Engineer: Which surface does this nanobody cover on its target, the IIA component of a glucose-subfamily PTS system from Holdemania?

Target: MFNLLKKKETEPTVLAPCDGRIVPLEQVKDATFSQKMMGDGFAVMPAGEYIVAPFKGTVLMVFPTLHAIGLRAEDGLEFLIHIGMDTVNEKGKGFECFVREGDKIKPGTTLIHFDREALQAKGYDMTIPCVITNGTEFSITRLITAENAKAGKTSVLTYSQNRG

Starting nanobody: QVQLQESGGGLVQAGGSLRLSCAASGTNLRFMLMGWYRQAPGKEREFVATIGNNQRTLYADSVKGRFTISRDNAKNTVYLQMNSLKPEDTAVYYCAVLLTIGSRAGYWGQGTQVTVSS

Backbone model:
């Protein structure tokens, strides 16, 4: 029985940025991510080859090697998507970016294509850590793991803004 | 285009202390780790310490308990307090802004010499 006694906003959500399995960040083998040095979040074990926007917002940074992208949601959440482990070493080979810094995005906007099979054939771990980088301002309230998340459609975490 | 400037190096006797500073400028530093690496003569550059934007720290085993990394968010500056210095700590110390600890891809300062005399 929801009513008008108290206006309750649905907690903002982050959608899956790539098709695949959603796992806790602690399962990432790279200590930088698994110890949350970059922030708290989740990882995608990818089934697809596209990164899409997980929320409405803007592009803050496209890394020069195209293996990672930083986003800002409309509420100020800052979010990093990092495609694979050590994939910076490809210097952009196997990646194509469809957006620029400052671009507005909505859920499902195509951001980056990565050639998953070619990168895996080179021996890369293609796990995709996805982390909130301004954890002093925002906290995860729920993580929703999934076996078959759909990019831009499956809710994978909810969060709230910390009291300032 | 991140730019990094180290300072605070010098000559110190074993057992002494130094504090290194690294001022960073540029955009989007929030998506990168800040930290320190060092390179002794004839050796490969090695990891020393890193600090994330959430204040989490990680240290190389060789410096744990002696070195402390800290960050002043208002000045966008990272520090390395080095206590109980040993001759083996002699190296050029580099400030780095990197995405991952294991990768050398990122932005590097020019380095500052630390020399620890016995």
């Amino acid at each position: 029985m929801f009513n008008l006694l108290k206006k309750k906003e649905t907690e903002p959500t982050v959608l899956a940025p790539c098709d695949g399995r959603i796992v806790p960040l602690e399962q990432v083998k790279d200590a930088t991510f698994s110890q949350k040095m970059m922030g708290d979040g989740f990882a995608v074990m990818p089934a697809g080859e596209y990164i899409v926007a997980p929320f409405k917002g803007t592009v803050l940074m496209v890394f020069p090697t195209l293996h990672a992208i930083g986003l800002r949601a409309e509420d100020g959440l800052e979010f990093l998507i990092h495609i694979g482990m050590d994939t910076v070493n490809e210097k952009g080979k196997g990646f194509e970016c469809f957006v620029r810094e400052g671009d507005k995005i909505k859920p499902g906007t195509t951001l980056i294509h990565f050639d998953r099979e070619a990168l895996q054939a080179k021996g890369y771990d293609m796990t995709i850590p996805c982390v909130i980088t301004n954890g002093t301002e925002f906290s995860i309230t729920r993580l929703i793991t999934a076996e078959n998340a759909k990019a831009g459609k499956t809710s994978v975490l909810t969060y709230s803004q910390n009291r300032g | 285009q991140v730019q990094l400037q180290e300072s605070g190096g010098g000559l110190v006797q074993a057992g002494g202390s130094l504090r290194l500073s690294c001022a960073a400028s540029g955009t989007n530093l929030r998506f990168m780790l800040m930290g320190w690496y060092r390179q002794a003569p004839g050796k490969e550059r090695e990891f020393v310490a890193t600090i994330g934007n959430n204040q989490r720290t990680l240290y190389a085993d060789s410096v744990k308990g002696r070195f402390t990394i800290s960050r002043d968010n208002a000045k966008n500056t990272v520090y390395l307090q080095m206590n109980s210095l040993k001759p083996e700590d002699t190296a050029v110390y580099y400030c780095a802004v990197l995405l991952t600890i294991g990768s050398r891809a990122g932005y590097w300062g020019q380095g500052t010499q630390v020399t620890v005399s016995s």

Analyst: It covers a largely hydrophobic patch, including target M37, L60, M61, F63 and L80, bordered by charged residues such as D30, R72, E78 and D86. Numbering is sequential along each chain, not by an antibody scheme. Every structure here, and every gain, loss or tie, is computed rather than measured.

Engineer: Call the best design so far the parent sequence. Tell me whether F31L with T57F improves its affinity.

Analyst: No, predicted affinity drops. Binder F31, in CDR1, lies against target L60, M61, F63, G70, L80 and T133. Leucine no longer reaches F63 or L80, while binder position 57 only grazes target M37 either way. Poorer filling at 31 is the likelier cause, though the substitutions aren't separated.

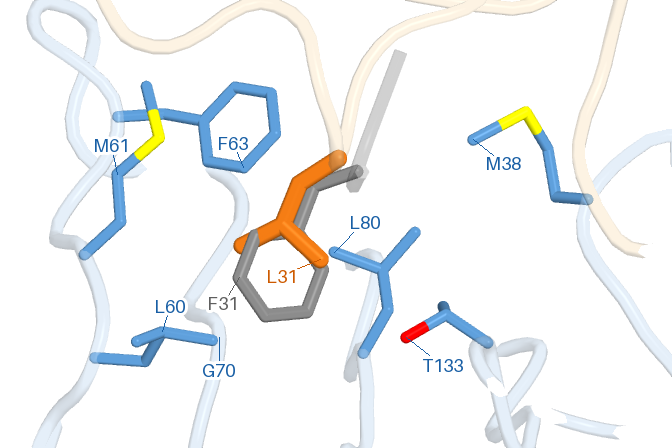
F31L near target M61, F63 and L80, with the old side chain gray, the new one orange and target residues blue. Here and below, any dashes link polar atoms that lie close in one sampled model; the text counts only contacts that most of the models share.

Engineer: How would M32Y with G102S change the interaction?

Analyst: It would be expected to strengthen it. Tyrosine keeps methionine's contacts with target M61 and F63. In CDR3, where glycine has no stable contact, serine hydrogen-bonds to target D30 and D86, and binder T100 now meets target T32. Either substitution could be responsible, and both enter the parent sequence.

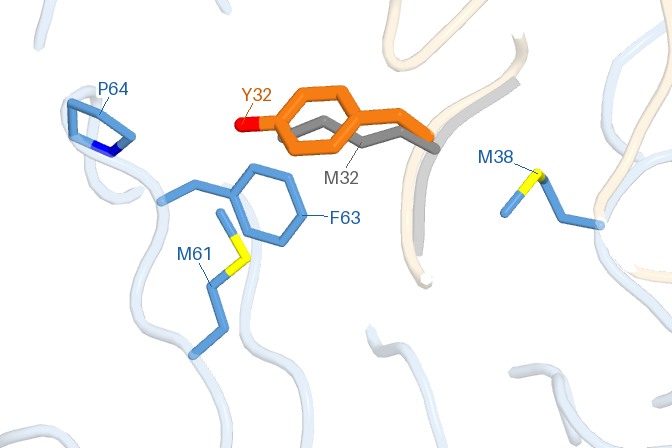
M32Y beside target M61, F63 and P64.

Engineer: In the model, does Y32R with S103I tighten or loosen the complex?

Analyst: It loosens the modelled complex. Arginine keeps target F63 but loses M61, and isoleucine gives up serine's faint contact with target D86, V88 and N89. Binder L33 and T100 also leave target T32, and binder L99 leaves F63. A charge may suit this hydrophobic spot poorly, but the blame could be shared.

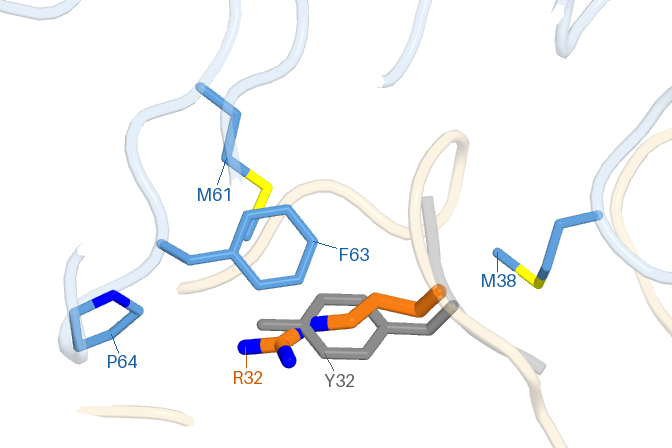
Y32R beside target M61 and F63.

Engineer: Does F31R alone improve affinity?

Analyst: No, predicted affinity drops sharply. This candidate can't be placed reliably on the target, so there are no new contacts to read. Presumably the hydrophobic site around the phenylalanine can't repay the cost of stripping water from a charged group.

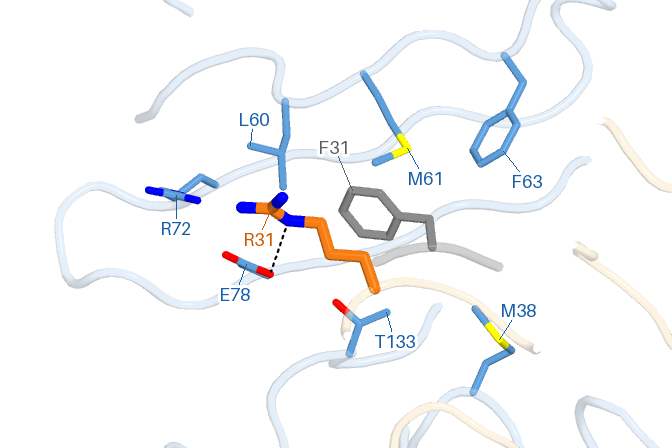
F31R with target L60, M61, F63 and R72.

Engineer: How would I101T change the interaction?

Analyst: It would weaken it, by the prediction. Binder I101 makes a backbone hydrogen bond to target T32. Threonine instead rests against target D30 and T32 and hydrogen-bonds to D30, while binder S102 loses its bond to D30 and T100 loses target T32. The new hydroxyl seems to displace existing interactions.

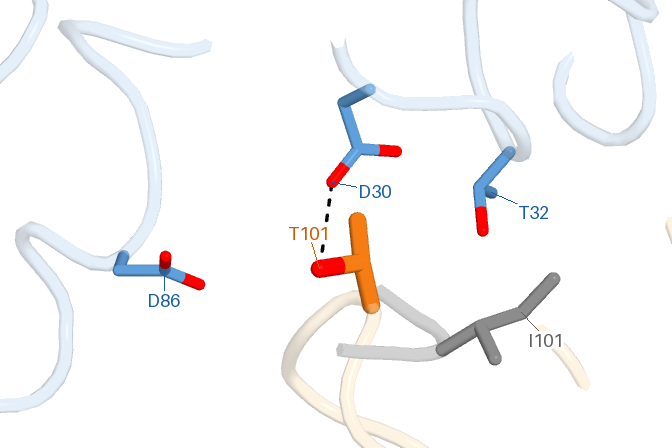
I101T near target D30, T32 and D86.

Engineer: Does L98Y with A105P tighten or loosen the complex?

Analyst: It loosens the computed complex. Binder position 98 has no lasting target contact with either side chain. Proline loses alanine's contact with target V88, and binder T100 leaves target T32, although binder N54 gains target G39. Proline's restricted backbone or tyrosine's bulk may reshape CDR3.

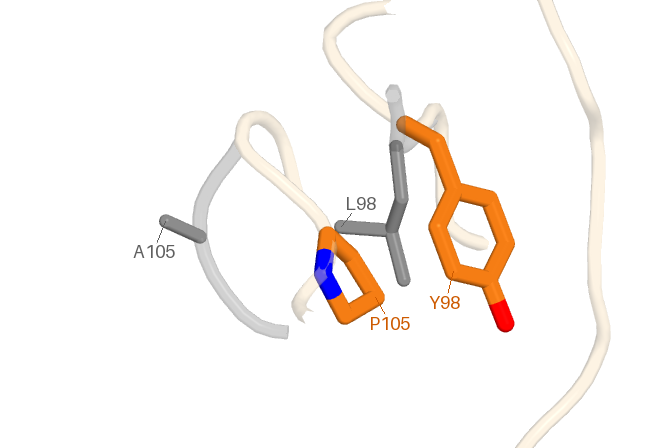
A105P and L98Y, with the old binder laid onto the new pose and no target residue close enough to draw.

Engineer: Tell me whether N28M with R56S improves affinity.

Analyst: No, predicted affinity is about steady. Methionine settles against target L60 and M61, where the parent's asparagine only brushes M61. Serine, however, gives up most of arginine's contact with target K36 and M37. Binder T50 gains contact with M37, and binder N53 gains hydrogen bonds to the backbone of target M37 and T133. Gains and losses may cancel, and the parent sequence stays.

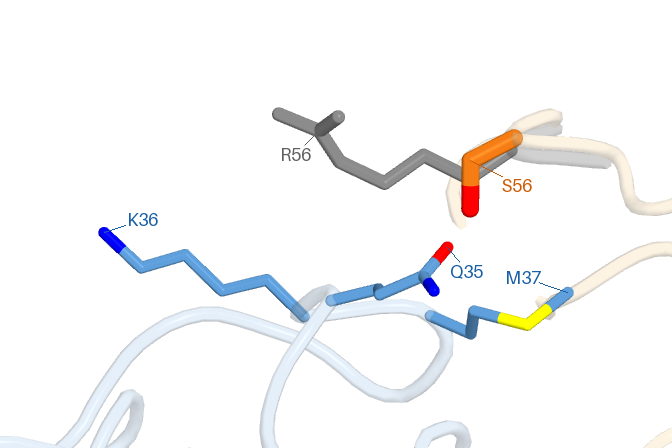
R56S beside target Q35, K36 and M37.

Engineer: How would Y32M with R56K change the interaction?

Analyst: It likely wouldn't change it, according to the model. Methionine keeps target F63 without M61, and lysine keeps target M37 without K36. Those lost contacts appear dispensable here, and tyrosine at 32 doesn't look essential. Neither substitution is kept.

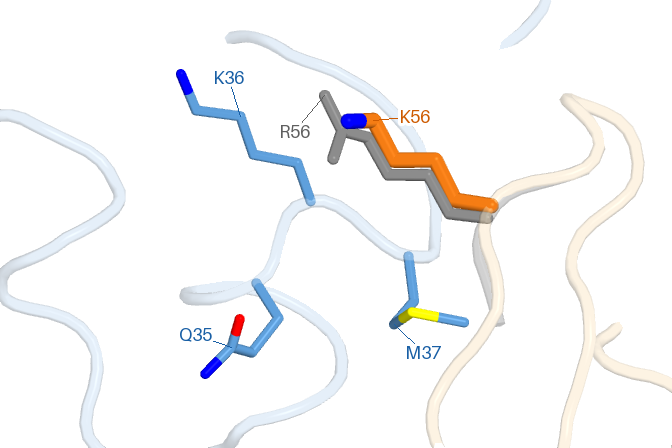
R56K beside target K36 and M37.

Engineer: Does Y32L with N54S tighten or loosen the complex?

Analyst: It loosens the predicted complex. Leucine loses target M61, but so does methionine in the previous candidate, so that alone is a weak explanation. Serine loses asparagine's hydrogen bond to the backbone of target K36, and binder L33 and T100 leave target T32. These losses may outweigh a new backbone bond between binder N53 and target M37.

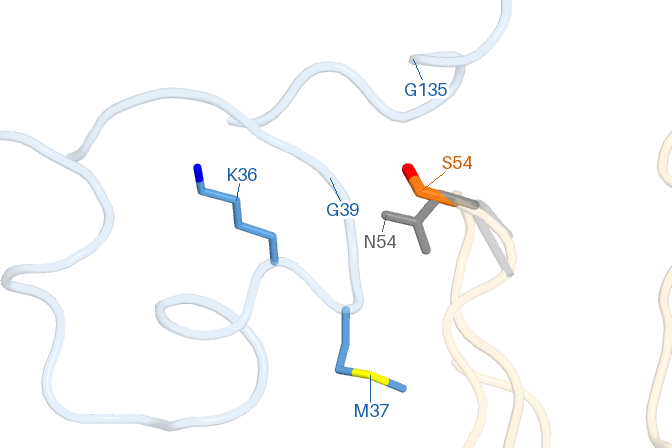
N54S near target K36, M37 and G39.

Engineer: Does N53R with A105Y improve affinity?

Analyst: Yes, predicted affinity improves. In CDR2, asparagine only skims target M37, M38 and T133, whereas arginine forms a salt bridge with target E78. Tyrosine keeps alanine's contact with target V88 and extends to T65, though binder L33 loses target T32. Longer reach plausibly helps at either position, and both substitutions join the parent sequence.

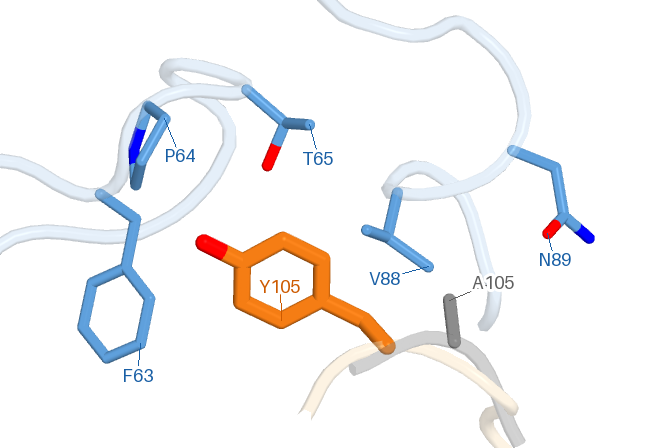
A105Y near target F63, T65 and V88.

Engineer: How would F31I with N54R change the interaction?

Analyst: It is predicted to weaken it greatly, leaving no trustworthy bound arrangement. The candidate removes both the ring that fills the site around target F63 and L80 and the asparagine that bonds to target K36. The other results at binder position 31 cast suspicion on the shorter, branched isoleucine, but N54R may contribute.

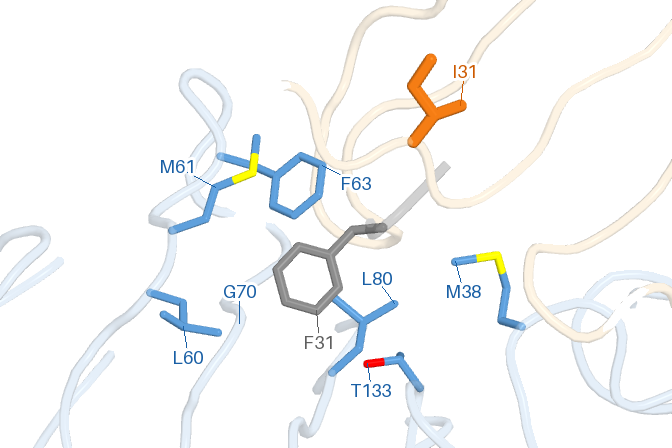
F31I, laid onto the earlier design's pose, among target L60, F63 and L80.

Engineer: Does R30Q tighten or loosen the complex?

Analyst: It tightens the modelled complex. Binder R30 has a salt bridge with target E78 but also sits near the positive target R72. Glutamine still lies against E78, without the charge. Binder N28 gains a hydrogen bond to the backbone of target L60, while binder I101 loses target A31. Relief from repulsion may be worth more than the salt bridge. R30Q is carried forward.

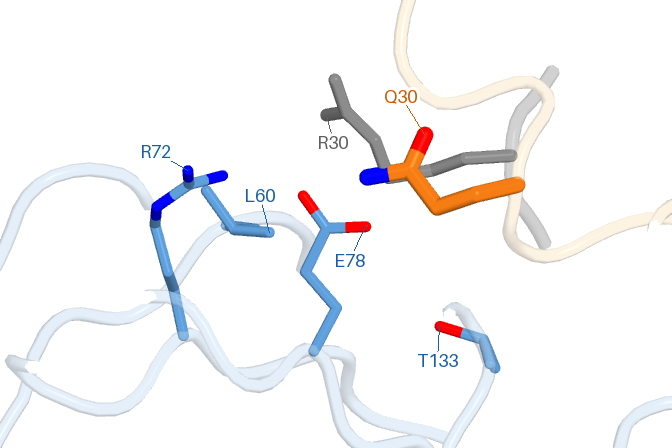
R30Q near target R72 and E78.

Engineer: Tell me whether Q30H improves affinity.

Analyst: No, computed affinity drops. Histidine only grazes target L60 and E78, and neighbouring binder F31 loses target F63. A rigid ring probably fits this edge less well than glutamine's flexible chain.

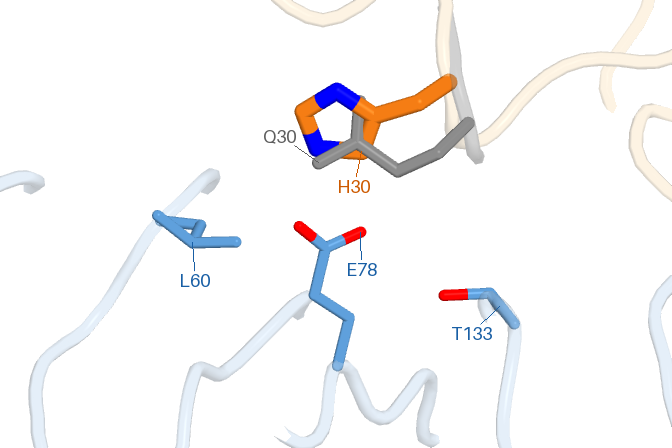
Q30H near target L60, E78 and T133.

Engineer: How would S102R with S103N change the interaction?

Analyst: The prediction is that it likely wouldn't. Arginine replaces serine's hydrogen bonds to target D30 and D86 with salt bridges. Asparagine turns marginal contacts into hydrogen bonds with target D86 and N89 and leans on V88. The cost of desolvating and ordering these side chains may offset the gains. The parent sequence stands.

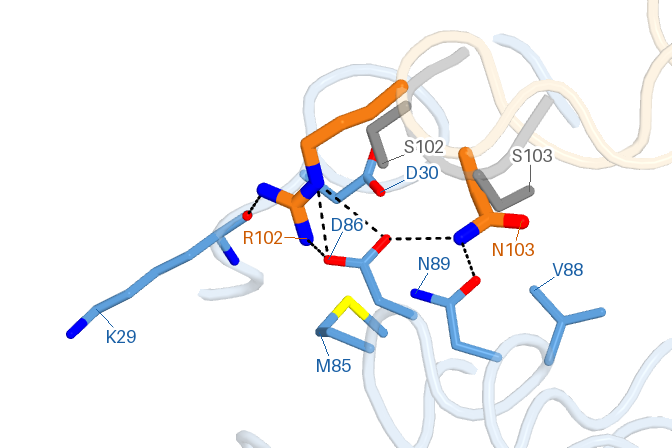
S102R and S103N near target D30, D86, V88 and N89.

Engineer: Does S102A tighten or loosen the complex?

Analyst: Neither; the modelled complex is about as tight. Alanine loses serine's hydrogen bonds to target D30 and D86, which suggests they add little, perhaps because water serves those aspartates equally well. That cautions against crediting these bonds for the gain from M32Y with G102S. Serine stays.

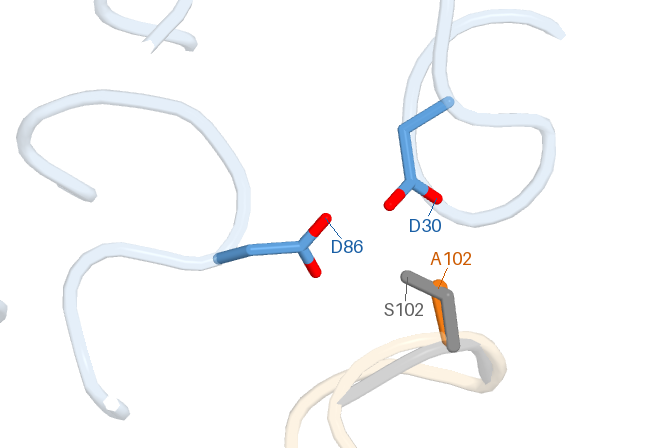
S102A beside target D30 and D86.

Engineer: Does N28V with R53Y improve affinity?

Analyst: No, predicted affinity drops. Valine keeps target M61, but its side chain can't make asparagine's hydrogen bond to the backbone of target L60. In this parent sequence, binder R53 only brushes target T133 and T136, and tyrosine likewise only brushes T133. Binder Y105 gains target T65. The lost bond is a possible cause, but the candidate carrying N28M holds steady without a polar side chain there, so the contacts don't settle it.

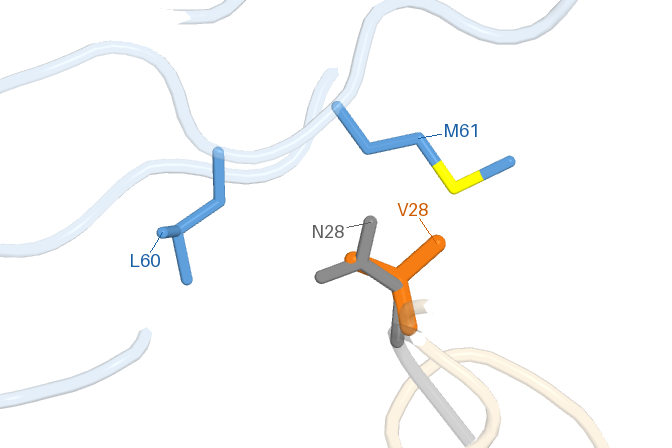
N28V beside target L60 and M61.

Engineer: Which design comes out best overall?

Analyst: The one carrying R30Q, M32Y, N53R, G102S and A105Y. It is predicted to bind far better than the start, with a confidently modelled interface.

Its sequence: QVQLQESGGGLVQAGGSLRLSCAASGTNLQFYLMGWYRQAPGKEREFVATIGRNQRTLYADSVKGRFTISRDNAKNTVYLQMNSLKPEDTAVYYCAVLLTISSRYGYWGQGTQVTVSS

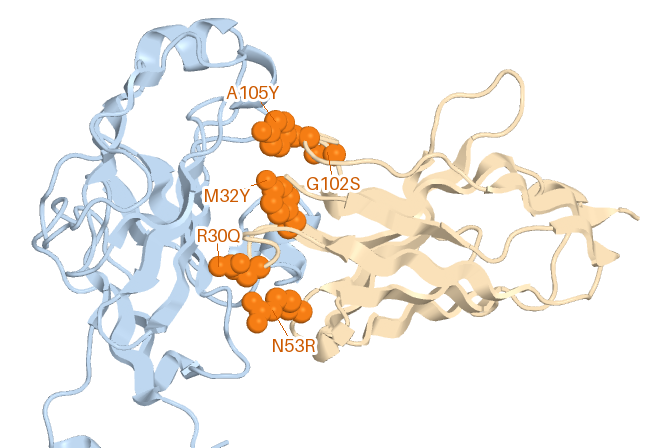
The whole final complex, with the target pale blue, the binder pale orange and side chains that differ from the start as orange spheres.

Engineer: What does this target want from a binder?

Analyst: Above all, the predictions favor phenylalanine at binder position 31, filling the site lined by target L60, M61, F63 and L80. Beside it, they favor neutral, flexible glutamine at 30 and tyrosine or methionine at 32, with binder N28 bonding to the backbone of target L60.

In the favored design, binder L33, R56 and L58 cover target M37, and binder N54 bonds to the backbone of target K36. Binder L99 and T100 meet target H82, I101 bonds to target T32, and Y105 spans target F63 and V88. Y105 is favored only jointly with R53, whose salt bridge doesn't persist. Binder position 102 accepts serine, alanine or, alongside N103, arginine, so extra polar contacts there seem to earn little.

The predictions argue against charged or smaller side chains at 31, arginine or histidine at 30, and threonine at 101. Less certainly, because the evidence comes from paired substitutions, they also disfavor arginine or leucine at 32, replacing N54, and proline at 105.